# Design review: a minibinder for a Henriciella DUF3892 protein

The target was a DUF3892 domain-containing protein from Henriciella.

Target sequence: MMKARQVKWVERNETDPHRRISRLGGDDFTHTVLEAIMNVHHGECRYWMIYQGAPVWIVLDTRPGAAYLRTEFDAGEPDMLLSLPGETKAR

Starting binder sequence: SPLVRLTPEQRKIAKAFKRHLREGGEARAFLERYGKDPKLAHTVRFMVEFNIVFFKKKAGLSREERIDRFFEFFGVEQ

The predicted pose of the binder on its target:
């Protein structure tokens, strides 16, 4: 059975426009975005977040030469994920 | 199917990265040497950093198996 984890915060990567999130986490976990990509791709974990009061799935997407995470409703950039607070503010 | 699709130029540099690793090269050294071309820099950085995470996660496999499995993410067989 695949574990579903609520993401409550992200750490931004301000210097890489192709990978704008470096880490993500919730109440009981912290994962690097690259680890999370592997987990989603291998079916080991699913991720979700609350956006404006509603749950949304975090999904894997790609561009030539790279992969990244976005929400199911994002259109090519992880804008909803980037709306989450940083780790310090979420605690 | 592979996680990441590559353009022909990206596939060429991915094959070079595989050769580098098979020859015993360090992943970060490849990024320092080949990560300067603006057209390819994002892919080289992604591959190298993804490789570092993957090799740590799969430390129980031999180096040769880790290399082969890693390049399955990119569809690079040779």
């Amino acid at each position: 059975m695949m574990k579903a984890r609520q993401v409550k915060w992200v750490e931004r990567n301000e210097t890489d426009p192709h990978r704008r999130i470096s880490r993500l986490g919730g109440d009981d976990f912290t994962h690097t975005v690259l680890e999370a990509i592997m987990n989603v791709h291998h079916g080991e974990c699913r991720y979700w977040m609350i956006y404006q009061g509603a749950p949304v799935w975090i999904v894997l997407d790609t561009r030539p030469g790279a992969a990244y995470l976005r929400t199911e409703f994002d259109a090519g950039e992880p804008d909803m994920l980037l709306s989450l607070p940083g780790e310090t503010k979420a605690r | 199917s592979p996680l990441v699709r590559l353009t022909p130029e990206q596939r060429k540099i991915a094959k070079a990265f595989k050769r580098h690793l098979r020859e015993g090269g360090e992943a970060r050294a490849f990024l320092e040497r080949y990560g300067k071309d603006p057209k390819l820099a994002h892919t080289v950085r992604f591959m190298v950093e993804f490789n570092i995470v993957f090799f740590k996660k799969k430390a129980g496999l031999s180096r040769e198996e880790r290399i082969d499995r890693f390049f399955e993410f990119f569809g690079v067989e040779q």

All structures and binding outcomes were predicted computationally, and none was measured in an experiment.

## Helix 4 and the N-terminal loop

The first trial made F73M in binder helix 4, and predicted affinity fell sharply against the starting design, the initial reference. F73 had rested against target H41 and H42, whereas methionine only grazed H41. Binder F54 and K57 gained contacts with target H42 and M38, respectively, but these apparently could not replace an aromatic ring lying against the histidines. The substitution was dropped.

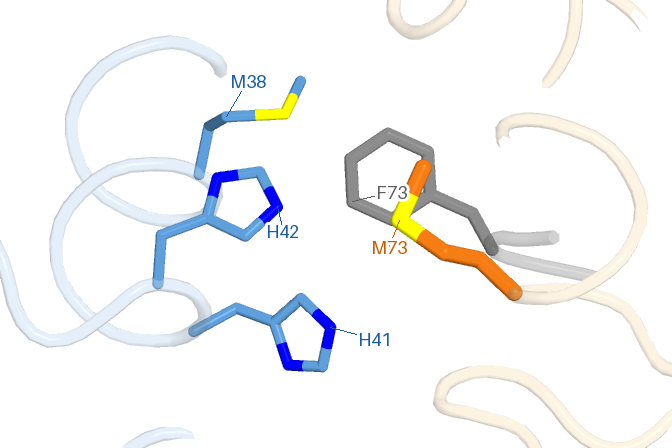
F73M beside target M38, H41 and H42, with the old side chain gray, the new one orange and target residues blue. Here and below, any dashes link polar atoms that lie close in one sampled model; the text follows the consensus of the predictions, so the two can differ.

V4L, in the binder's N-terminal loop, scored far below the reference and was discarded. Valine had fitted against target G65 and A66, but the leucine variant could not be placed reliably. Its longer side chain may have lacked room so near the target backbone.

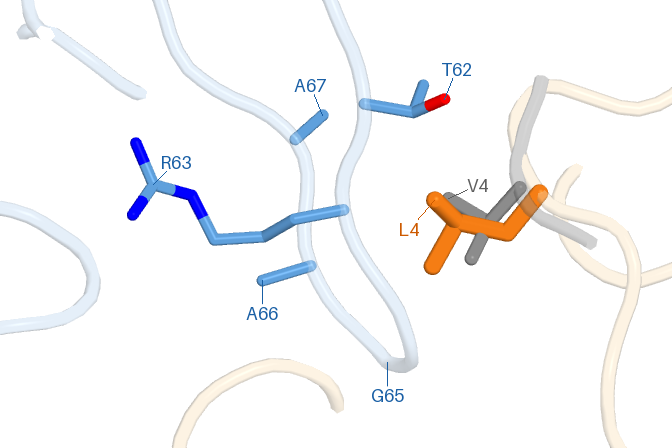
V4L with target T62, R63, G65, A66 and A67.

## Helix 3 near target A66

The helix 3 substitution F46Y was predicted to be strongly deleterious and was not kept. F46 had nestled against target L34, A66 and A67. Tyrosine still met L34 and A66, reached target R19 and hydrogen-bonded to the A67 backbone. However, binder Q10 lost its hydrogen bonds to the backbone of target P64 and G65, as did binder T43 to G65. Accommodating the hydroxyl in this largely nonpolar patch may have shifted the neighboring interface.

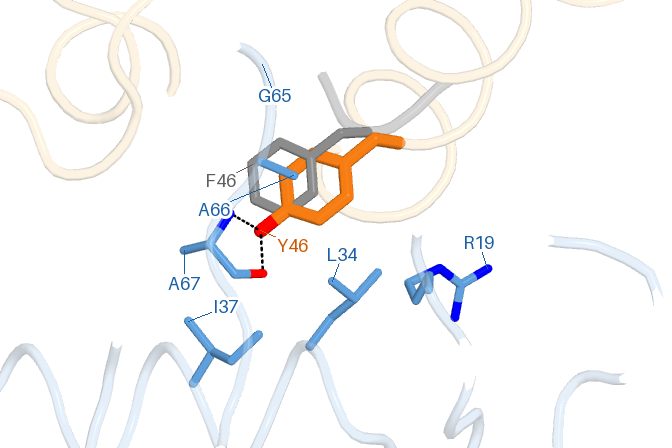
F46Y among target R19, L34, I37, G65, A66 and A67.

With H42L, a turn earlier in that helix, predicted affinity fell, and the reference stood. Histidine had touched target H18 and hydrogen-bonded to the backbone of target P64. Leucine contacted target H18, R63 and A66 but could not supply that bond, a plausible cost. Despite new contacts at the binder's N-terminus, binder Q10 also lost its bond to target G65, binder K57 lost its salt bridge to target E44, and binder E49 approached the like-charged target D16.

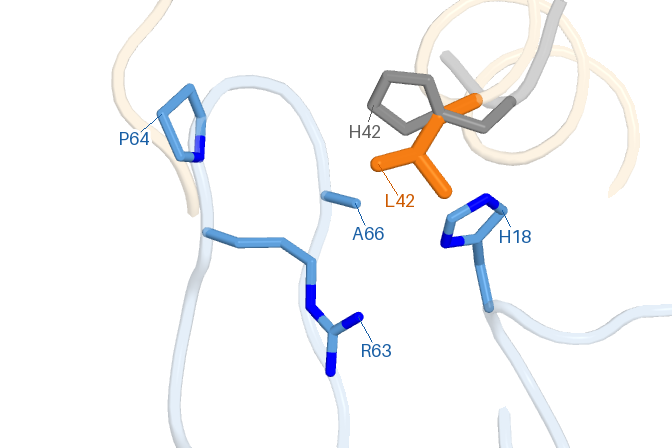
H42L near target H18, R63, P64 and A66.

## The N-terminus and the polar contacts

S1A, at the binder's N-terminus, was predicted to be neutral. Serine and alanine each only brushed target H41, suggesting that the hydroxyl contributed little. The reference kept serine.

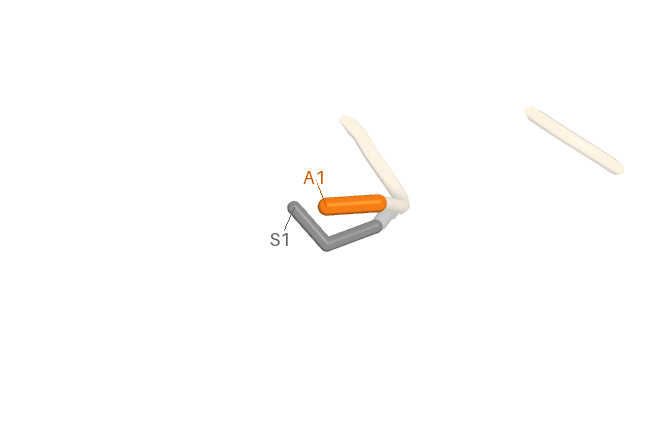
S1A, with no target residue near enough to be drawn.

The next trial combined Q10G in helix 1 with E49D in helix 3 and scored above the reference. Glycine gave up the contacts Q10 had made with target P64 and G65, while aspartate preserved the salt bridge to target R19 and also lay against that residue. Binder L3 gained contact with target I37, and binder T43 lost its hydrogen bond to target G65. The shorter acid may have suited R19 better, but neither substitution was tested alone. Both entered the new reference.

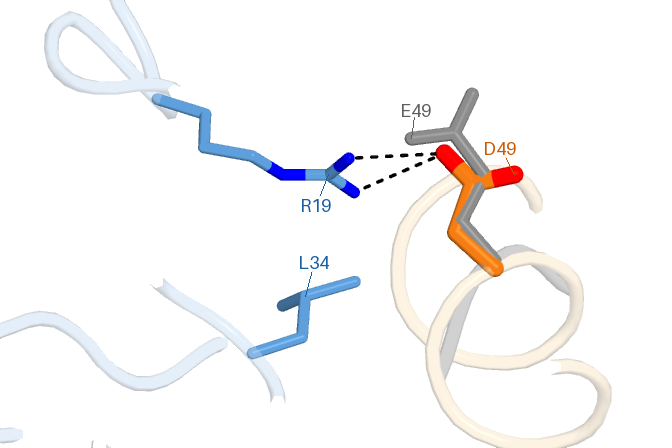
E49D beside target R19 and L34.

## Helix 3 along the target helix and loop

Predicted affinity dropped steeply with F50N in helix 3, which was rejected. F50 had covered L34, I37 and M38 on the target helix, and the asparagine variant yielded no dependable binding arrangement. A small polar amide was probably a poor substitute for a broad ring on this hydrophobic surface.

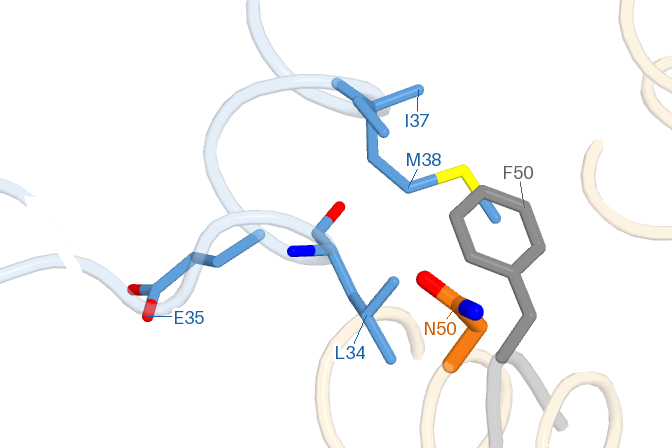
F50N with target L34, E35, I37 and M38.

T43A, also in helix 3, was predicted to be helpful and joined the reference. Both residues touched target G65, and threonine had already lost its hydrogen bond there. The unchanged contacts did not explain the gain.

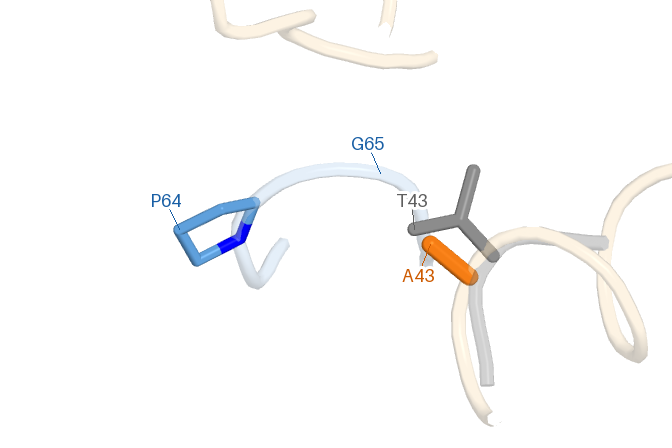
T43A next to target P64 and G65.

## Around the target's T62–A67 segment

In the binder loop, V4Y was predicted to be very harmful, so valine stayed. Tyrosine retained the contacts with target G65 and A66 and added T62. Binder K57 gained target M38 but lost its salt bridge to target E44, and binder L3 parted from target I37. Together with V4L, this suggested that extra bulk at position 4 disturbed the fit, even when it touched more of the target.

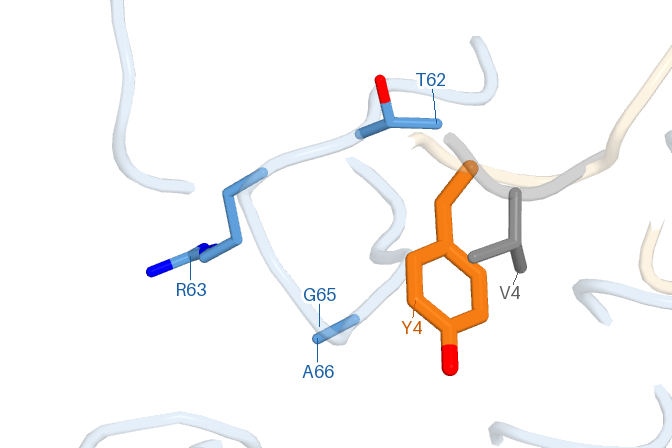
V4Y alongside target T62, R63, G65 and A66.

Predicted affinity rose with F74Y in helix 4, and the variant became the reference. Either ring made only glancing contact with target G65. Elsewhere, binder R5 settled against target R63, while binder L3 and V4 lost contact with target I37 and A66, respectively. The benefit may have been indirect, as the contacts at position 74 offered no explanation.

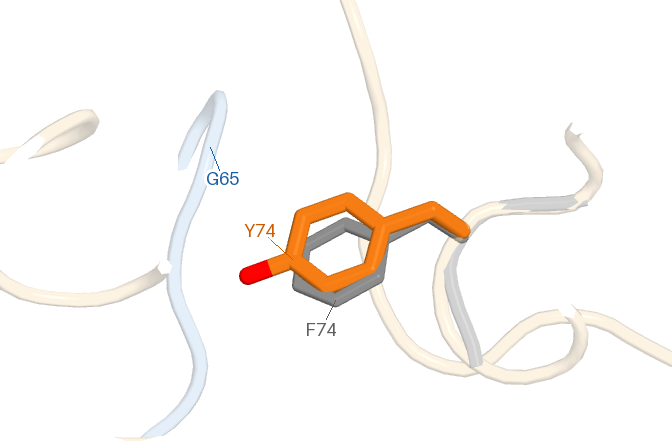
F74Y near target G65.

Pairing R5V in the loop with F73M in helix 4 scored far below the reference, and neither was retained. Valine kept the main-chain hydrogen bond to target G65 but lost arginine's hydrogen bonds to target T62 and its contact with target R63. Methionine touched target H41 but not H42, and binder L3 lost target L60. Because F73M alone had been very costly, the fall could not be assigned to R5V.

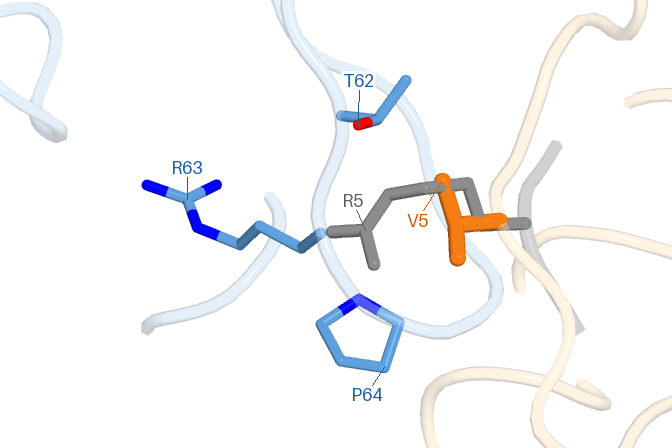
R5V beside target T62, R63 and P64.

F46E in helix 3 sent predicted affinity down sharply and was set aside. Phenylalanine had lain against target L34, A66 and A67, whereas no trustworthy placement emerged with glutamate. Burying a charge there was probably unfavorable. As with F46Y, the site appeared to prefer a wholly nonpolar ring.

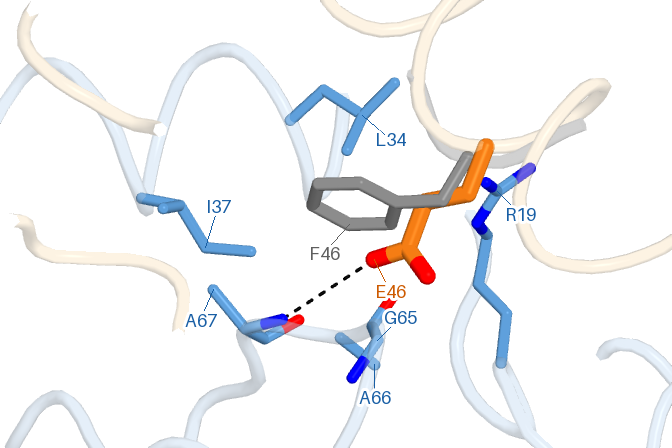
F46E among target R19, L34, I37, G65, A66 and A67.

The loop substitution R5H was predicted to be harmless but no improvement, so arginine remained. Histidine leaned on target T62 and kept the main-chain bond to target G65, while the hydrogen bonds to T62 and the contact with target R63 disappeared. Those arginine interactions therefore seemed dispensable, at least with histidine in its place.

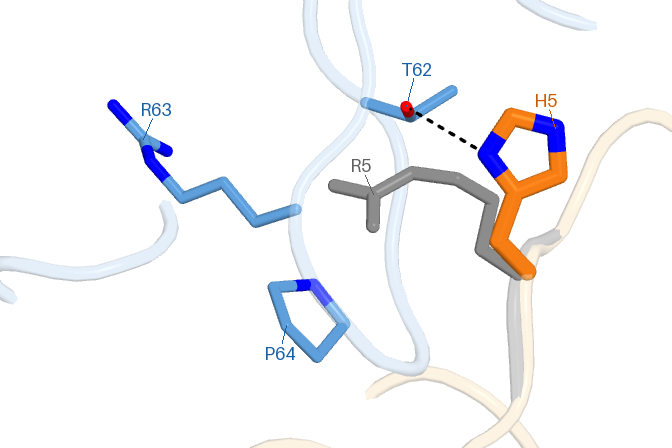
R5H with target T62, R63 and P64.

## Contacts with target G65 and R19

A43T restored the original helix 3 residue and scored level with the reference, which kept alanine. Both side chains touched target G65, and binder H42 regained a hydrogen bond to the target P64 backbone. Alanine's earlier advantage did not reappear in this design, which now carried Y74, so the preference may have depended on context.

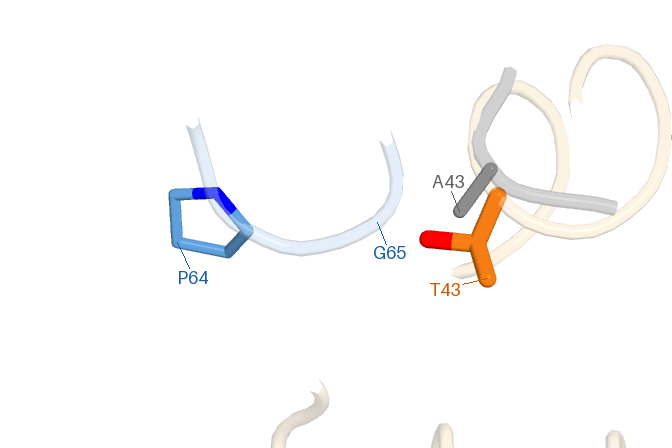
A43T beside target P64 and G65.

Together, A43K and D49N in helix 3 were predicted to be highly deleterious and were discarded. A43 had adjoined target G65 and D49 had paired with target R19, but the variant could not be positioned with confidence. Lysine may have crowded the target loop, and neutral asparagine could not form a salt bridge. The trial did not separate these effects.

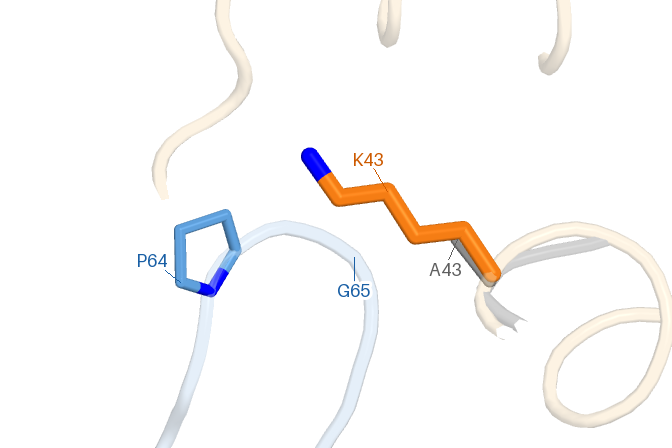
A43K laid onto the earlier design's pose, near target P64 and G65.

D49R alone scored far below the reference, leaving aspartate in place. Arginine formed a salt bridge with target D16 but replaced the attraction to target R19 with a nearby like charge. That reversal probably outweighed the new pairing.

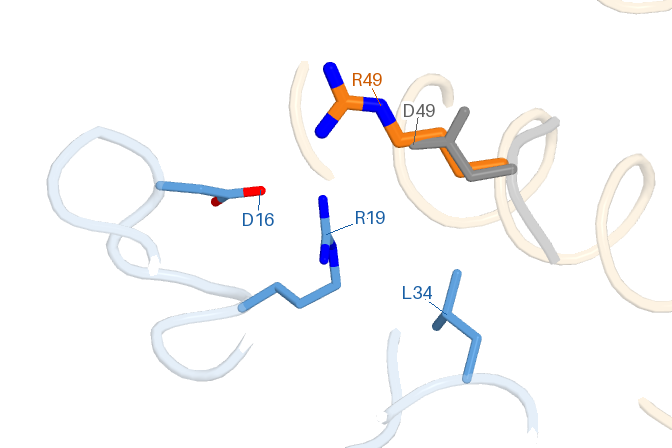
D49R with target D16, R19 and L34.

When R5F in the loop was combined with A43G in helix 3, predicted affinity fell heavily, and neither was adopted. R5 had engaged target T62, R63 and G65, and A43 had touched G65, but the variant gave no reliable model of the complex. Glycine may have destabilized the helix, or phenylalanine may have fitted poorly. Neither was tried separately.

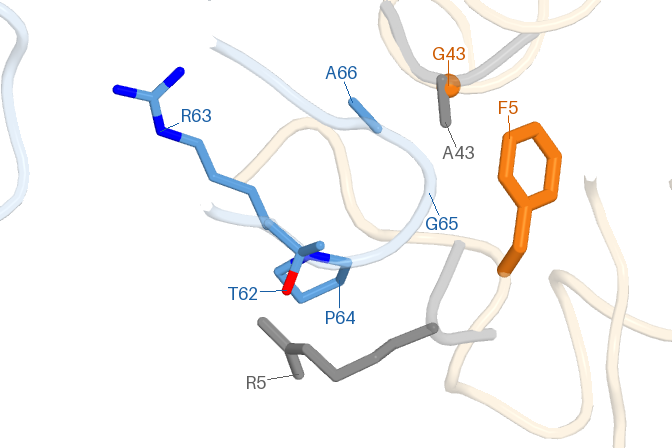
R5F and A43G laid onto the earlier design's pose, with target T62, R63, P64, G65 and A66.

## The whole interface

The best design emerged from the F74Y trial and carried Q10G, T43A, E49D and F74Y. Its predicted affinity was far above that of the start, and its interface was modelled with confidence.

Final binder sequence: SPLVRLTPEGRKIAKAFKRHLREGGEARAFLERYGKDPKLAHAVRFMVDFNIVFFKKKAGLSREERIDRFFEFYGVEQ

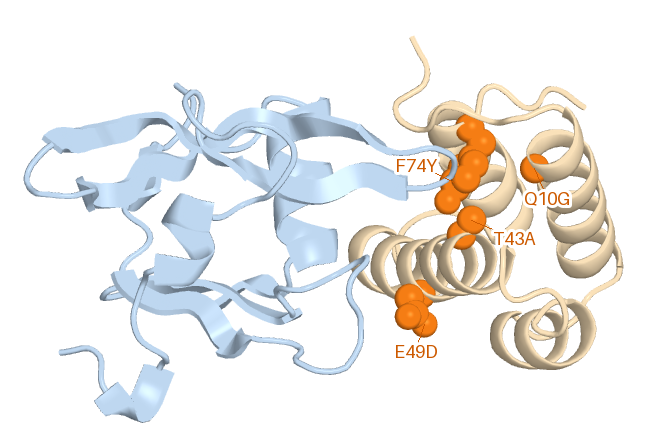
The final complex, with the target pale blue, the binder pale orange and side chains that differ from the start as orange spheres.

The predictions favored an aromatic, nonpolar core: binder F46 against target L34, A66 and A67, binder F50 against target L34, I37 and M38, and binder F73 against target H41 and H42. Binder L3, V53 and F54 extended this surface, and binder K57 bonded to target N39 and E44, although these positions were never varied.

Around that core, the models preferred an acid at binder position 49 facing target R19, histidine over leucine at 42, compact valine at 4, and alanine or threonine at 43. Position 5 accepted arginine or histidine, with its backbone bonded to target G65. Tyrosine was favored at 74 for no clear structural reason.

The predictions argued against polar or charged replacements at 46, asparagine at 50, methionine at 73, extra bulk at 4 and a positive charge at 49. Lysine and glycine at 43 remained suspect, having appeared only in paired substitutions. Added contacts alone were a poor guide, since several variants that gained them still lost predicted affinity.